Single-residue changes in a minibinder against phosphoglycerate mutase

The target is the 2,3-diphosphoglycerate-dependent phosphoglycerate mutase from Thermotogota.

Target sequence: MKRTTIFLTRHASTLWNEEARFQGSLNSPLSLKGRDQARQLGLVIRELSPEVLCTSTQLRSQETGAIALEAAGLSLSIDRYPELNEISLGYWEGKTAAWVKERDAEVFKEYVQNPQTFKHPNGEGFQDVLSRALAGMEKILEIHSGKRVWVITHGFVLIALLIYLRNIPAEHYALKMRLPGNAEVLHTTWLR

Starting binder sequence: MTLNEFLKKSKYYEDLKDAFSVKEQPGGWYYVLFSEEYNDSDGEEIDKLLSMIEEVIEEYEKAR

Here is the predicted structure of the unmutated complex.
Amino acid sequence: MKRTTIFLTRHASTLWNEEARFQGSLNSPLSLKGRDQARQLGLVIRELSPEVLCTSTQLRSQETGAIALEAAGLSLSIDRYPELNEISLGYWEGKTAAWVKERDAEVFKEYVQNPQTFKHPNGEGFQDVLSRALAGMEKILEIHSGKRVWVITHGFVLIALLIYLRNIPAEHYALKMRLPGNAEVLHTTWLR
Amino acid sequence: MTLNEFLKKSKYYEDLKDAFSVKEQPGGWYYVLFSEEYNDSDGEEIDKLLSMIEEVIEEYEKAR
């Protein structure tokens, strides 16, 4: 069998992360804090000996990767996957969590407390994100079988993948899952 | 027969029991999750466990 290592990373902090605004299919630039996170991520990831970088097509993931590679002095091929893009959140995009909580309390409660059943009335739901994220992971595994692959994606994508891969029951989400931090690296092992 | 049932008959059973779980994916991929007791294990220990897991899965695939 071949071993494929995938380092799953959430992009570095953006202006909208620091303002507690939903981004979804929209984008905001990395904050000054986020740029520092990306530089430190480059130093961390260098020690993991990645052979390839795969990002979503969204600019915040690409910017995180570019800054990290420069800081690390690494030259990697970069593949881009729309399957790894953040959940589309429709009219929540650009709004603060406080604004959404006040106007869409029940849908917001489900988003926070039970993402496995979440479906945005004007965007995507958990199953939509999980299905395309798994398809993206399968493409990466087929193309980069046996390699050490660095992946930069988004918070909801990581939650969906981890809930599925770790078999986390919905009633245990609050006890078993936390949102990966900006620039956090998660190690995954795949055999075929 | 499941992979866990097959493992009970493997020569590696005593080394691997309760050490890991796997999730089979489309395309013949296995996602490997180690038990939490291995969170602080060094890379050599993890590599040895993975070598045993690979052999067990290869034998399992031949048998099904």
């Amino acid at each position: 069998m071949k071993r494929t290592t995938i380092f799953l990373t959430r992009h570095a902090s953006t202006l909208w992360n620091e303002e507690a605004r939903f981004q979804g299919s929209l984008n905001s630039p990395l904050s000054l804090k986020g740029r520092d996170q990306a530089r430190q991520l480059g130093l961390v990831i260098r020690e993991l000996s990645p052979e390839v970088l795969c990002t979503s097509t969204q600019l915040r993931s690409q910017e995180t990767g570019a800054i990290a590679l420069e800081a690390a002095g690494l030259s990697l091929s970069i593949d881009r996957y729309p399957e790894l893009n953040e959940i589309s959140l429709g009219y929540w995009e650009g709004k603060t969590a406080a604004w959404v909580k006040e106007r869409d309390a029940e849908v917001f409660k489900e988003y926070v407390q039970n993402p496995q059943t979440f479906k945005h009335p004007n965007g995507e739901g958990f199953q939509d994100v999980l299905s395309r994220a798994l398809a993206g992971m399968e493409k990466i595994l087929e193309i980069h079988s046996g390699k050490r692959v660095w992946v930069i994606t988004h918070g909801f994508v990581l939650i969906a993948l981890l809930i599925y891969l770790r078999n986390i029951p919905a009633e245990h989400y609050a006890l078993k899952m936390r949102l990966p931090g900006n620039a956090e690296v998660l190690h995954t092992t795949w055999l075929r | 027969m499941t992979l866990n049932e097959f493992l009970k008959k493997s020569k590696y059973y005593e080394d691997l029991k309760d050490a890991f779980s796997v999730k089979e994916q489309p395309g013949g991929w296995y996602y490997v999750l180690f038990s939490e007791e291995y969170n602080d294990s060094d890379g050599e220990e993890i590599d040895k466990l993975l070598s045993m897991i690979e052999e067990v899965i290869e034998e399992y695939e031949k048998a099904r």

All structures and all effects on binding come from computed models of the complex, and none is measured.

1. E54L, in the binder's second helix, is predicted to be damaging relative to the starting design. E54 forms a salt bridge with target R3 and lies against target M1 and L191. Leucine keeps the contacts with M1 and L191 but loses R3, and binder D47 and S51 also lose their hydrogen bonds to that arginine. The carboxylate probably helps hold R3 against the helix, and E54 is retained.

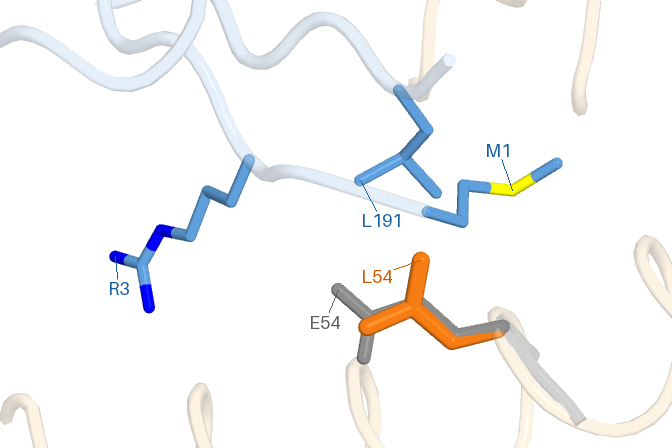
E54L beside target M1, R3 and L191, with the old side chain in gray, the new one in orange and target residues in blue. The close-ups each come from a single predicted structure, whose polar contacts are dashed; the text follows the consensus of the predictions, so the two can differ.

2. E58K, a turn further along the helix, leaves predicted affinity about the same. Lysine gives up the glutamate's hydrogen bond to the backbone of target M1 but still rests against that residue. Neither the bond nor the sign of the charge appears to matter much here, and the change is not kept.

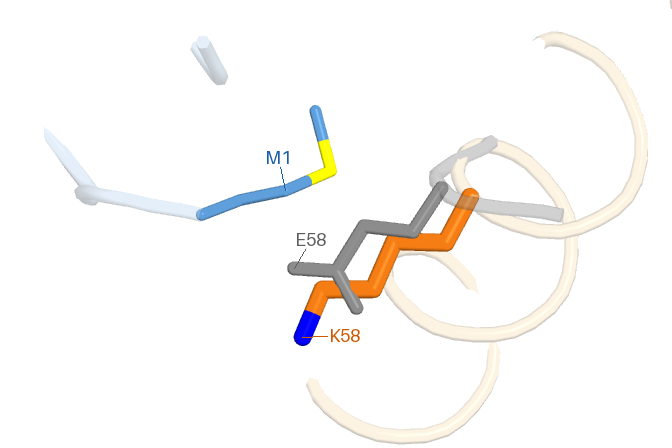
E58K beside target M1.

3. With W29F, in the binder's second strand, predicted affinity is lower. Tryptophan spreads across target L141, S145, W190, L191 and R192 and donates a hydrogen bond to target E142. Phenylalanine reaches only L141, E142 and R192 and has no side-chain donor, so the smaller surface and missing bond may explain the loss. The starting binder remains the best design so far.

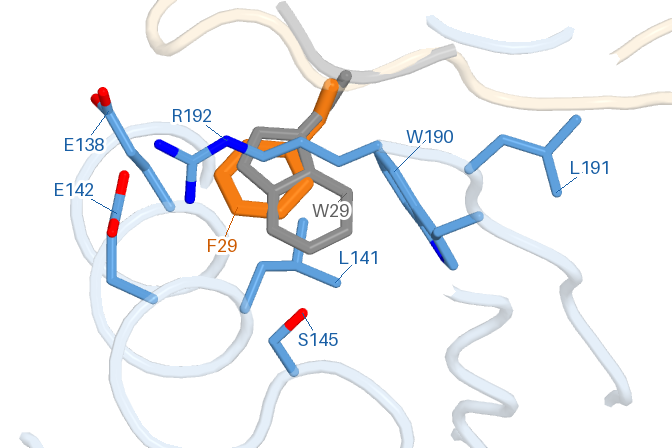
W29F among target E138, L141, E142, S145 and W190 to R192.

4. W29K, at the same position, is predicted to be advantageous. Lysine forms a salt bridge with target E138 while staying against target W190 and R192. The binder shifts, bringing its L33 onto target L162 and L165 and its S21 onto target R166, while binder G27, D47 and E58 lose hydrogen bonds. The gain may come from the new charge pair, the altered pose or both. This mutant becomes the best design so far.

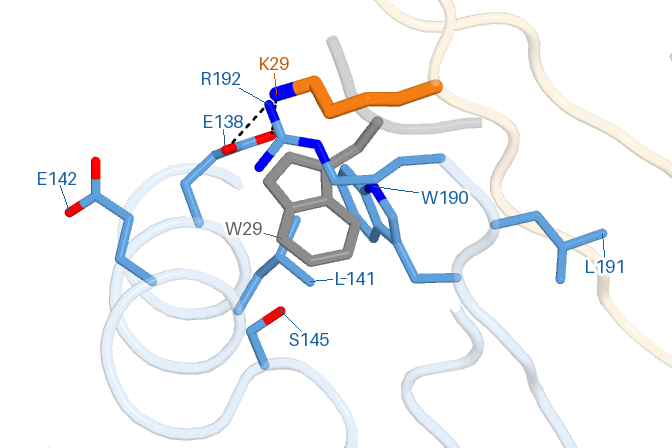
W29K among target E138, L141, E142, S145 and W190 to R192.

5. Adding Q25M, in the binder's first strand, gives higher predicted affinity. Glutamine hydrogen-bonds to target Y164 and contacts target W190, whereas methionine only grazes Y164. The benefit seems to arise on the second strand, where binder Y30 settles against target L191, binder V32 meets target T189, and binder Y31 gains a hydrogen bond to target R192. It comes despite the loss of the salt bridges from binder K29 to target E138 and from binder D47 to target R3. The best design so far now carries W29K and Q25M.

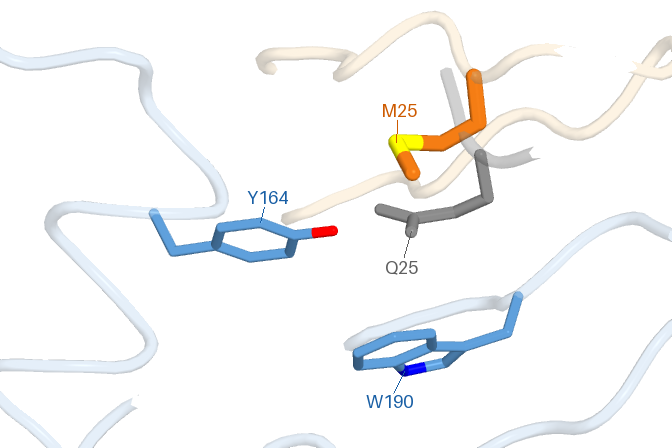
Q25M beside target Y164 and W190.

6. On this background, the binder loop change D40Q is predicted to be severely damaging. Aspartate has no consistent target contact and glutamine only brushes target V44, so direct contacts do not explain the result. Elsewhere, the hydrogen bonds from binder N39 to target E184 and from binder Y31 to target R192 disappear. D40 may support the loop shape that positions its neighbor N39, and it is retained.

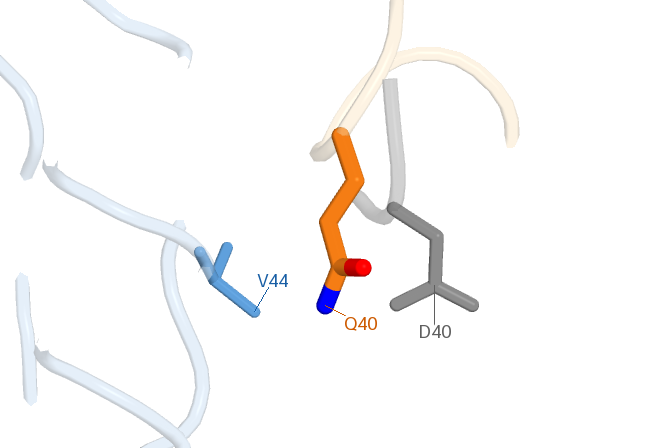
D40Q beside target V44.

7. Predicted affinity is far lower with I46V, in the binder's second helix, and the mutant is discarded. Both side chains contact target H187, but with valine the hydrogen bonds from binder N39 to target E184 and from binder Y31 to target R192 are lost. The shorter side chain may seat the helix differently, although the local contact alone does not account for so large an effect.

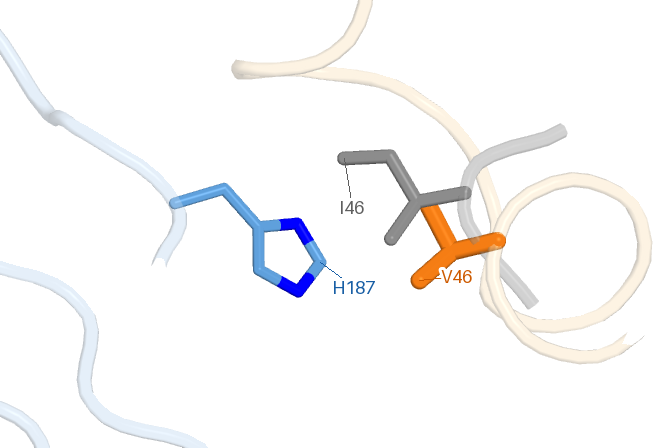
I46V beside target H187.

8. D47Y, at the next helix position, is predicted to be strongly damaging. Aspartate makes only marginal contact with target R3 and R148, and tyrosine only with R3. Further away, binder K23 loses its hydrogen bond to the backbone of target Y164, and binder F34 no longer lies against target H187. An acidic side chain may suit the nearby arginines even without a stable salt bridge, and D47 stays.

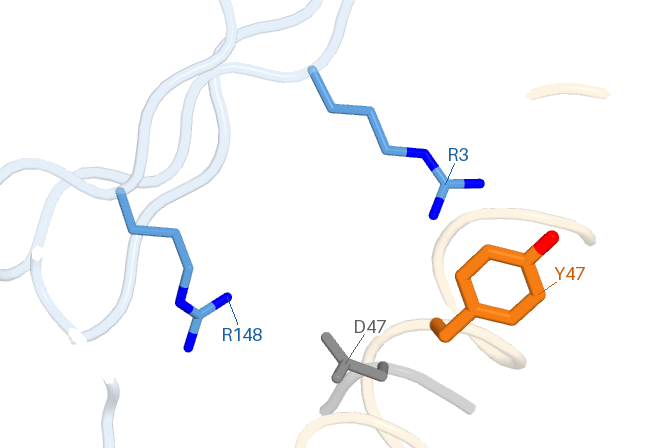
D47Y beside target R3 and R148.

9. S51E, also in the second helix, is predicted to be tolerated. Serine and glutamate both sit at the edge of contact with target R3. The added negative charge finds no salt bridge, which fits the neutral outcome, and the best design so far is unchanged.

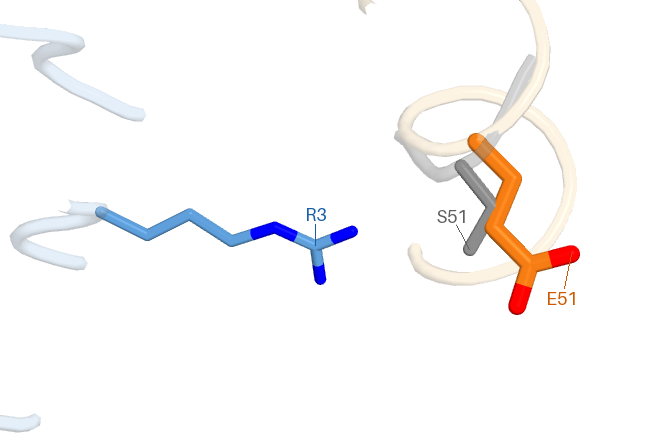
S51E beside target R3.

10. The binder loop change S41G lowers predicted affinity sharply. Serine lightly touches target L48 and H187, while glycine has no lasting contact. The backbone hydrogen bond between binder F34 and target H187 is lost, as are the bonds from binder N39 to target E184 and from binder Y31 to target R192. Glycine's flexibility may loosen the loop and the strand leading into it. The change is dropped.

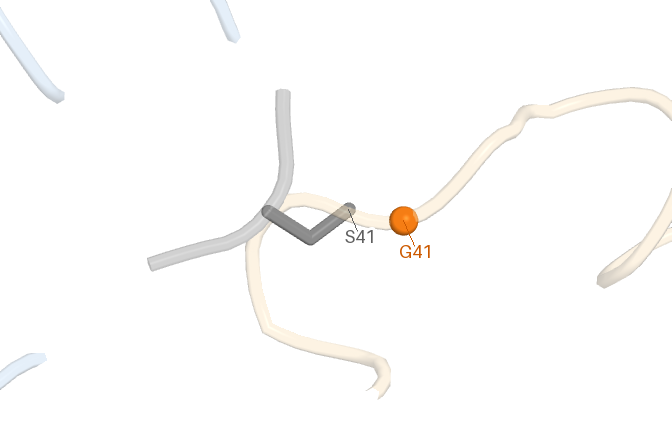
S41G, with no target residue near enough to be drawn.

11. For L50R, in the binder's second helix, predicted affinity is essentially unchanged. Leucine lies against target R3 and T189. Arginine contacts target R3 and T5 and hydrogen-bonds to target H187 and T189, and binder D47 gains a salt bridge with target R148. However, the new arginine also sits close to R148, and repulsion or the cost of burying a charge may cancel these gains. L50 is kept.

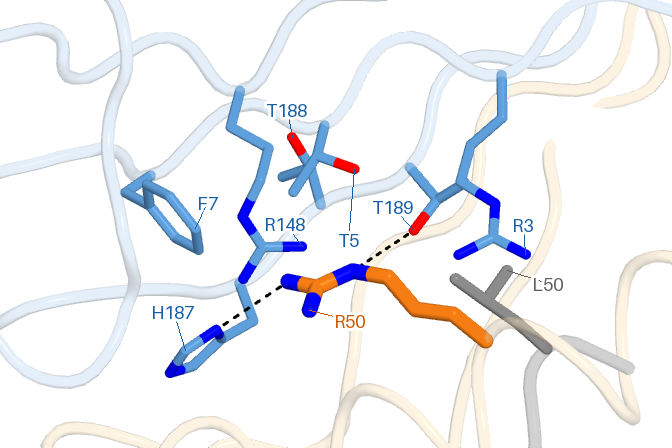
L50R among target R3, T5, F7, R148 and H187 to T189.

12. F34S, in the binder's second strand, is predicted to be damaging. Phenylalanine rests against target H187, and the backbones of the two residues are hydrogen-bonded. Serine makes only glancing contact with target R166, H187 and T188. The pose shifts, and the backbone bond between binder Y30 and target L191 also breaks. The ring therefore seems to help keep the binder and target strands paired, and F34 is retained.

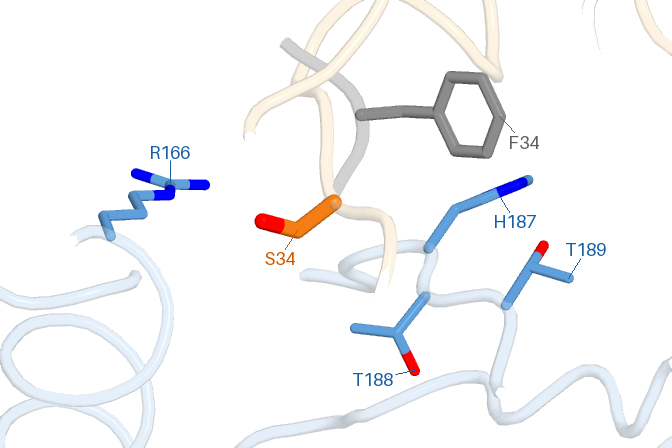
F34S beside target R166, H187, T188 and T189.

13. With the loop change N39S, predicted affinity is much lower. Asparagine hydrogen-bonds to target E184 and contacts target V185, whereas serine holds neither, probably because it is too short. Binder Y30 also loses its packing against target M1 and L191, and binder Y31 its bond to target R192. The mutant is not carried forward.

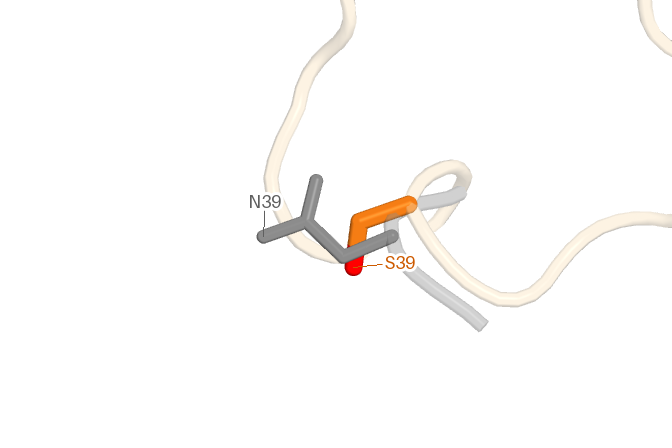
N39S, with the old binder overlaid on the new pose and no target residue near enough to be drawn.

14. D47A, in the second helix, is predicted to be severely damaging and is discarded. The mutant cannot be placed reliably on the target, so its contacts cannot be interpreted. Both a small and a bulky uncharged replacement fare badly, which suggests that the aspartate's charge near target R3 and R148 matters more than its faint contacts imply.

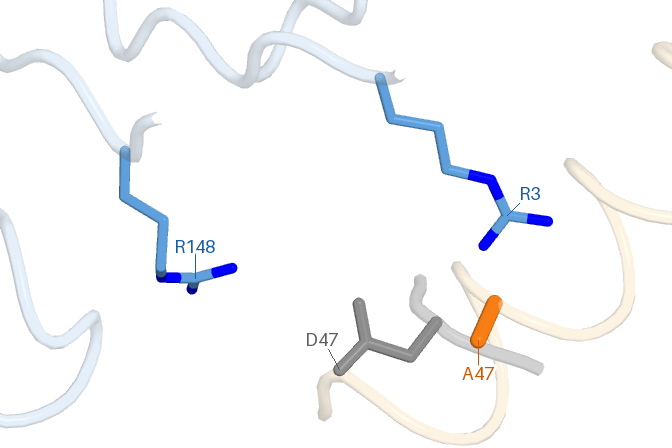
D47A beside target R3 and R148.

15. Y31W, in the binder's second strand, is predicted to be tolerated. Tyrosine contacts target L165, W190 and R192 and hydrogen-bonds to R192. Tryptophan keeps L165 and W190, extends to target M137, L161 and T188, and bonds to T188 instead. The broader hydrophobic contact may be offset by binder Y30 losing its packing against target M1 and L191. With no net gain, Y31 stays.

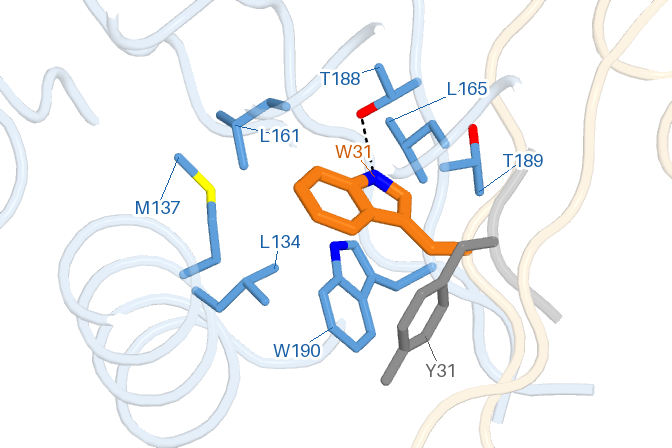
Y31W among target L134, M137, L161, L165 and T188 to W190.

16. K29L, in the same strand, gives lower predicted affinity than the best design so far. Lysine here lies against target R192 despite their like charges. Leucine removes that repulsion and contacts target L141, W190 and R192, but the binder shifts. Its L33 leaves target L162, its Y30 loses packing against target L191, and its Y31 loses the bond to R192. Since tryptophan and phenylalanine are also less favorable, lysine may help through the pose it permits more than through its own contacts. K29 is kept.

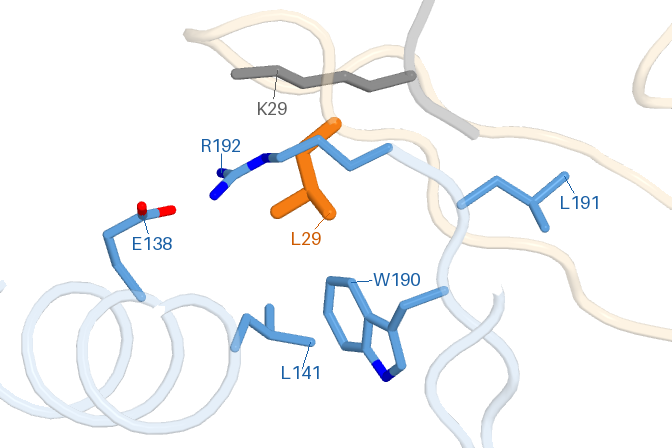
K29L among target E138, L141, W190, L191 and R192.

17. E36D, in the loop after the binder's second strand, is predicted to be highly damaging. Glutamate forms a salt bridge with target R178 while lying near the like-charged target E184. With aspartate, the prediction yields no dependable arrangement of the complex. The charge is unchanged, so the shorter reach toward R178 is a plausible cause, though no contacts are available to confirm it. E36 is retained.

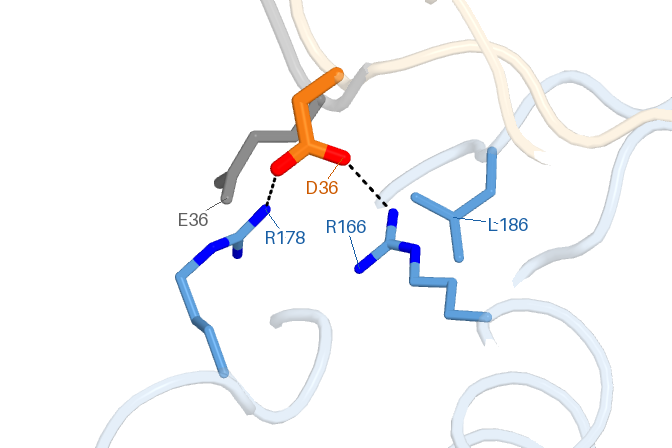
E36D beside target R166, R178 and L186.

The best design overall carries W29K and Q25M. Its predicted affinity is far higher than that of the starting binder, and its interface is modelled with confidence.

Final binder sequence: MTLNEFLKKSKYYEDLKDAFSVKEMPGGKYYVLFSEEYNDSDGEEIDKLLSMIEEVIEEYEKAR

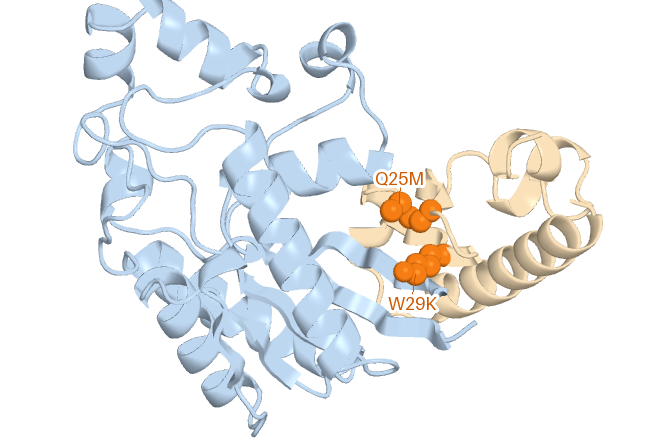
The whole final complex, with the target in pale blue, the binder in pale orange and the changed side chains M25 and K29 as orange spheres.

The predictions favor a binder that pairs a strand with the target's C-terminal strand, through backbone hydrogen bonds from binder Y30, V32 and F34 to target L191, T189 and H187, respectively. Aromatic and hydrophobic side chains support this pairing: phenylalanine at binder position 34, tyrosine or tryptophan at 31, and leucine at 33 against target L162, L165 and R166. Alongside, binder K23 hydrogen-bonds to target Y164 and N167. Lysine is preferred at binder position 29 and methionine at 25, apparently for their effect on the overall fit. The salt bridge from binder K29 to target E138 is a poor guide, since it is absent from the final design and returns in several mutants with much lower predicted affinity.

In the binder's loop, the predictions favor glutamate at 36 for target R178 and asparagine at 39 for target E184. In its second helix, they favor isoleucine at 46 against target H187 and acidic residues at 47 and 54 near target R3, while positions 50, 51 and 58 accept the charged replacements tried without benefit. The changes to avoid are shortening binder F34, E36, N39 or I46, removing the charge of binder D47 or E54, and placing a hydrophobic residue at position 29. Binder D40 and S41 are also best preserved, because the replacements tried there are predicted to be very damaging even though these residues make little or no contact with the target.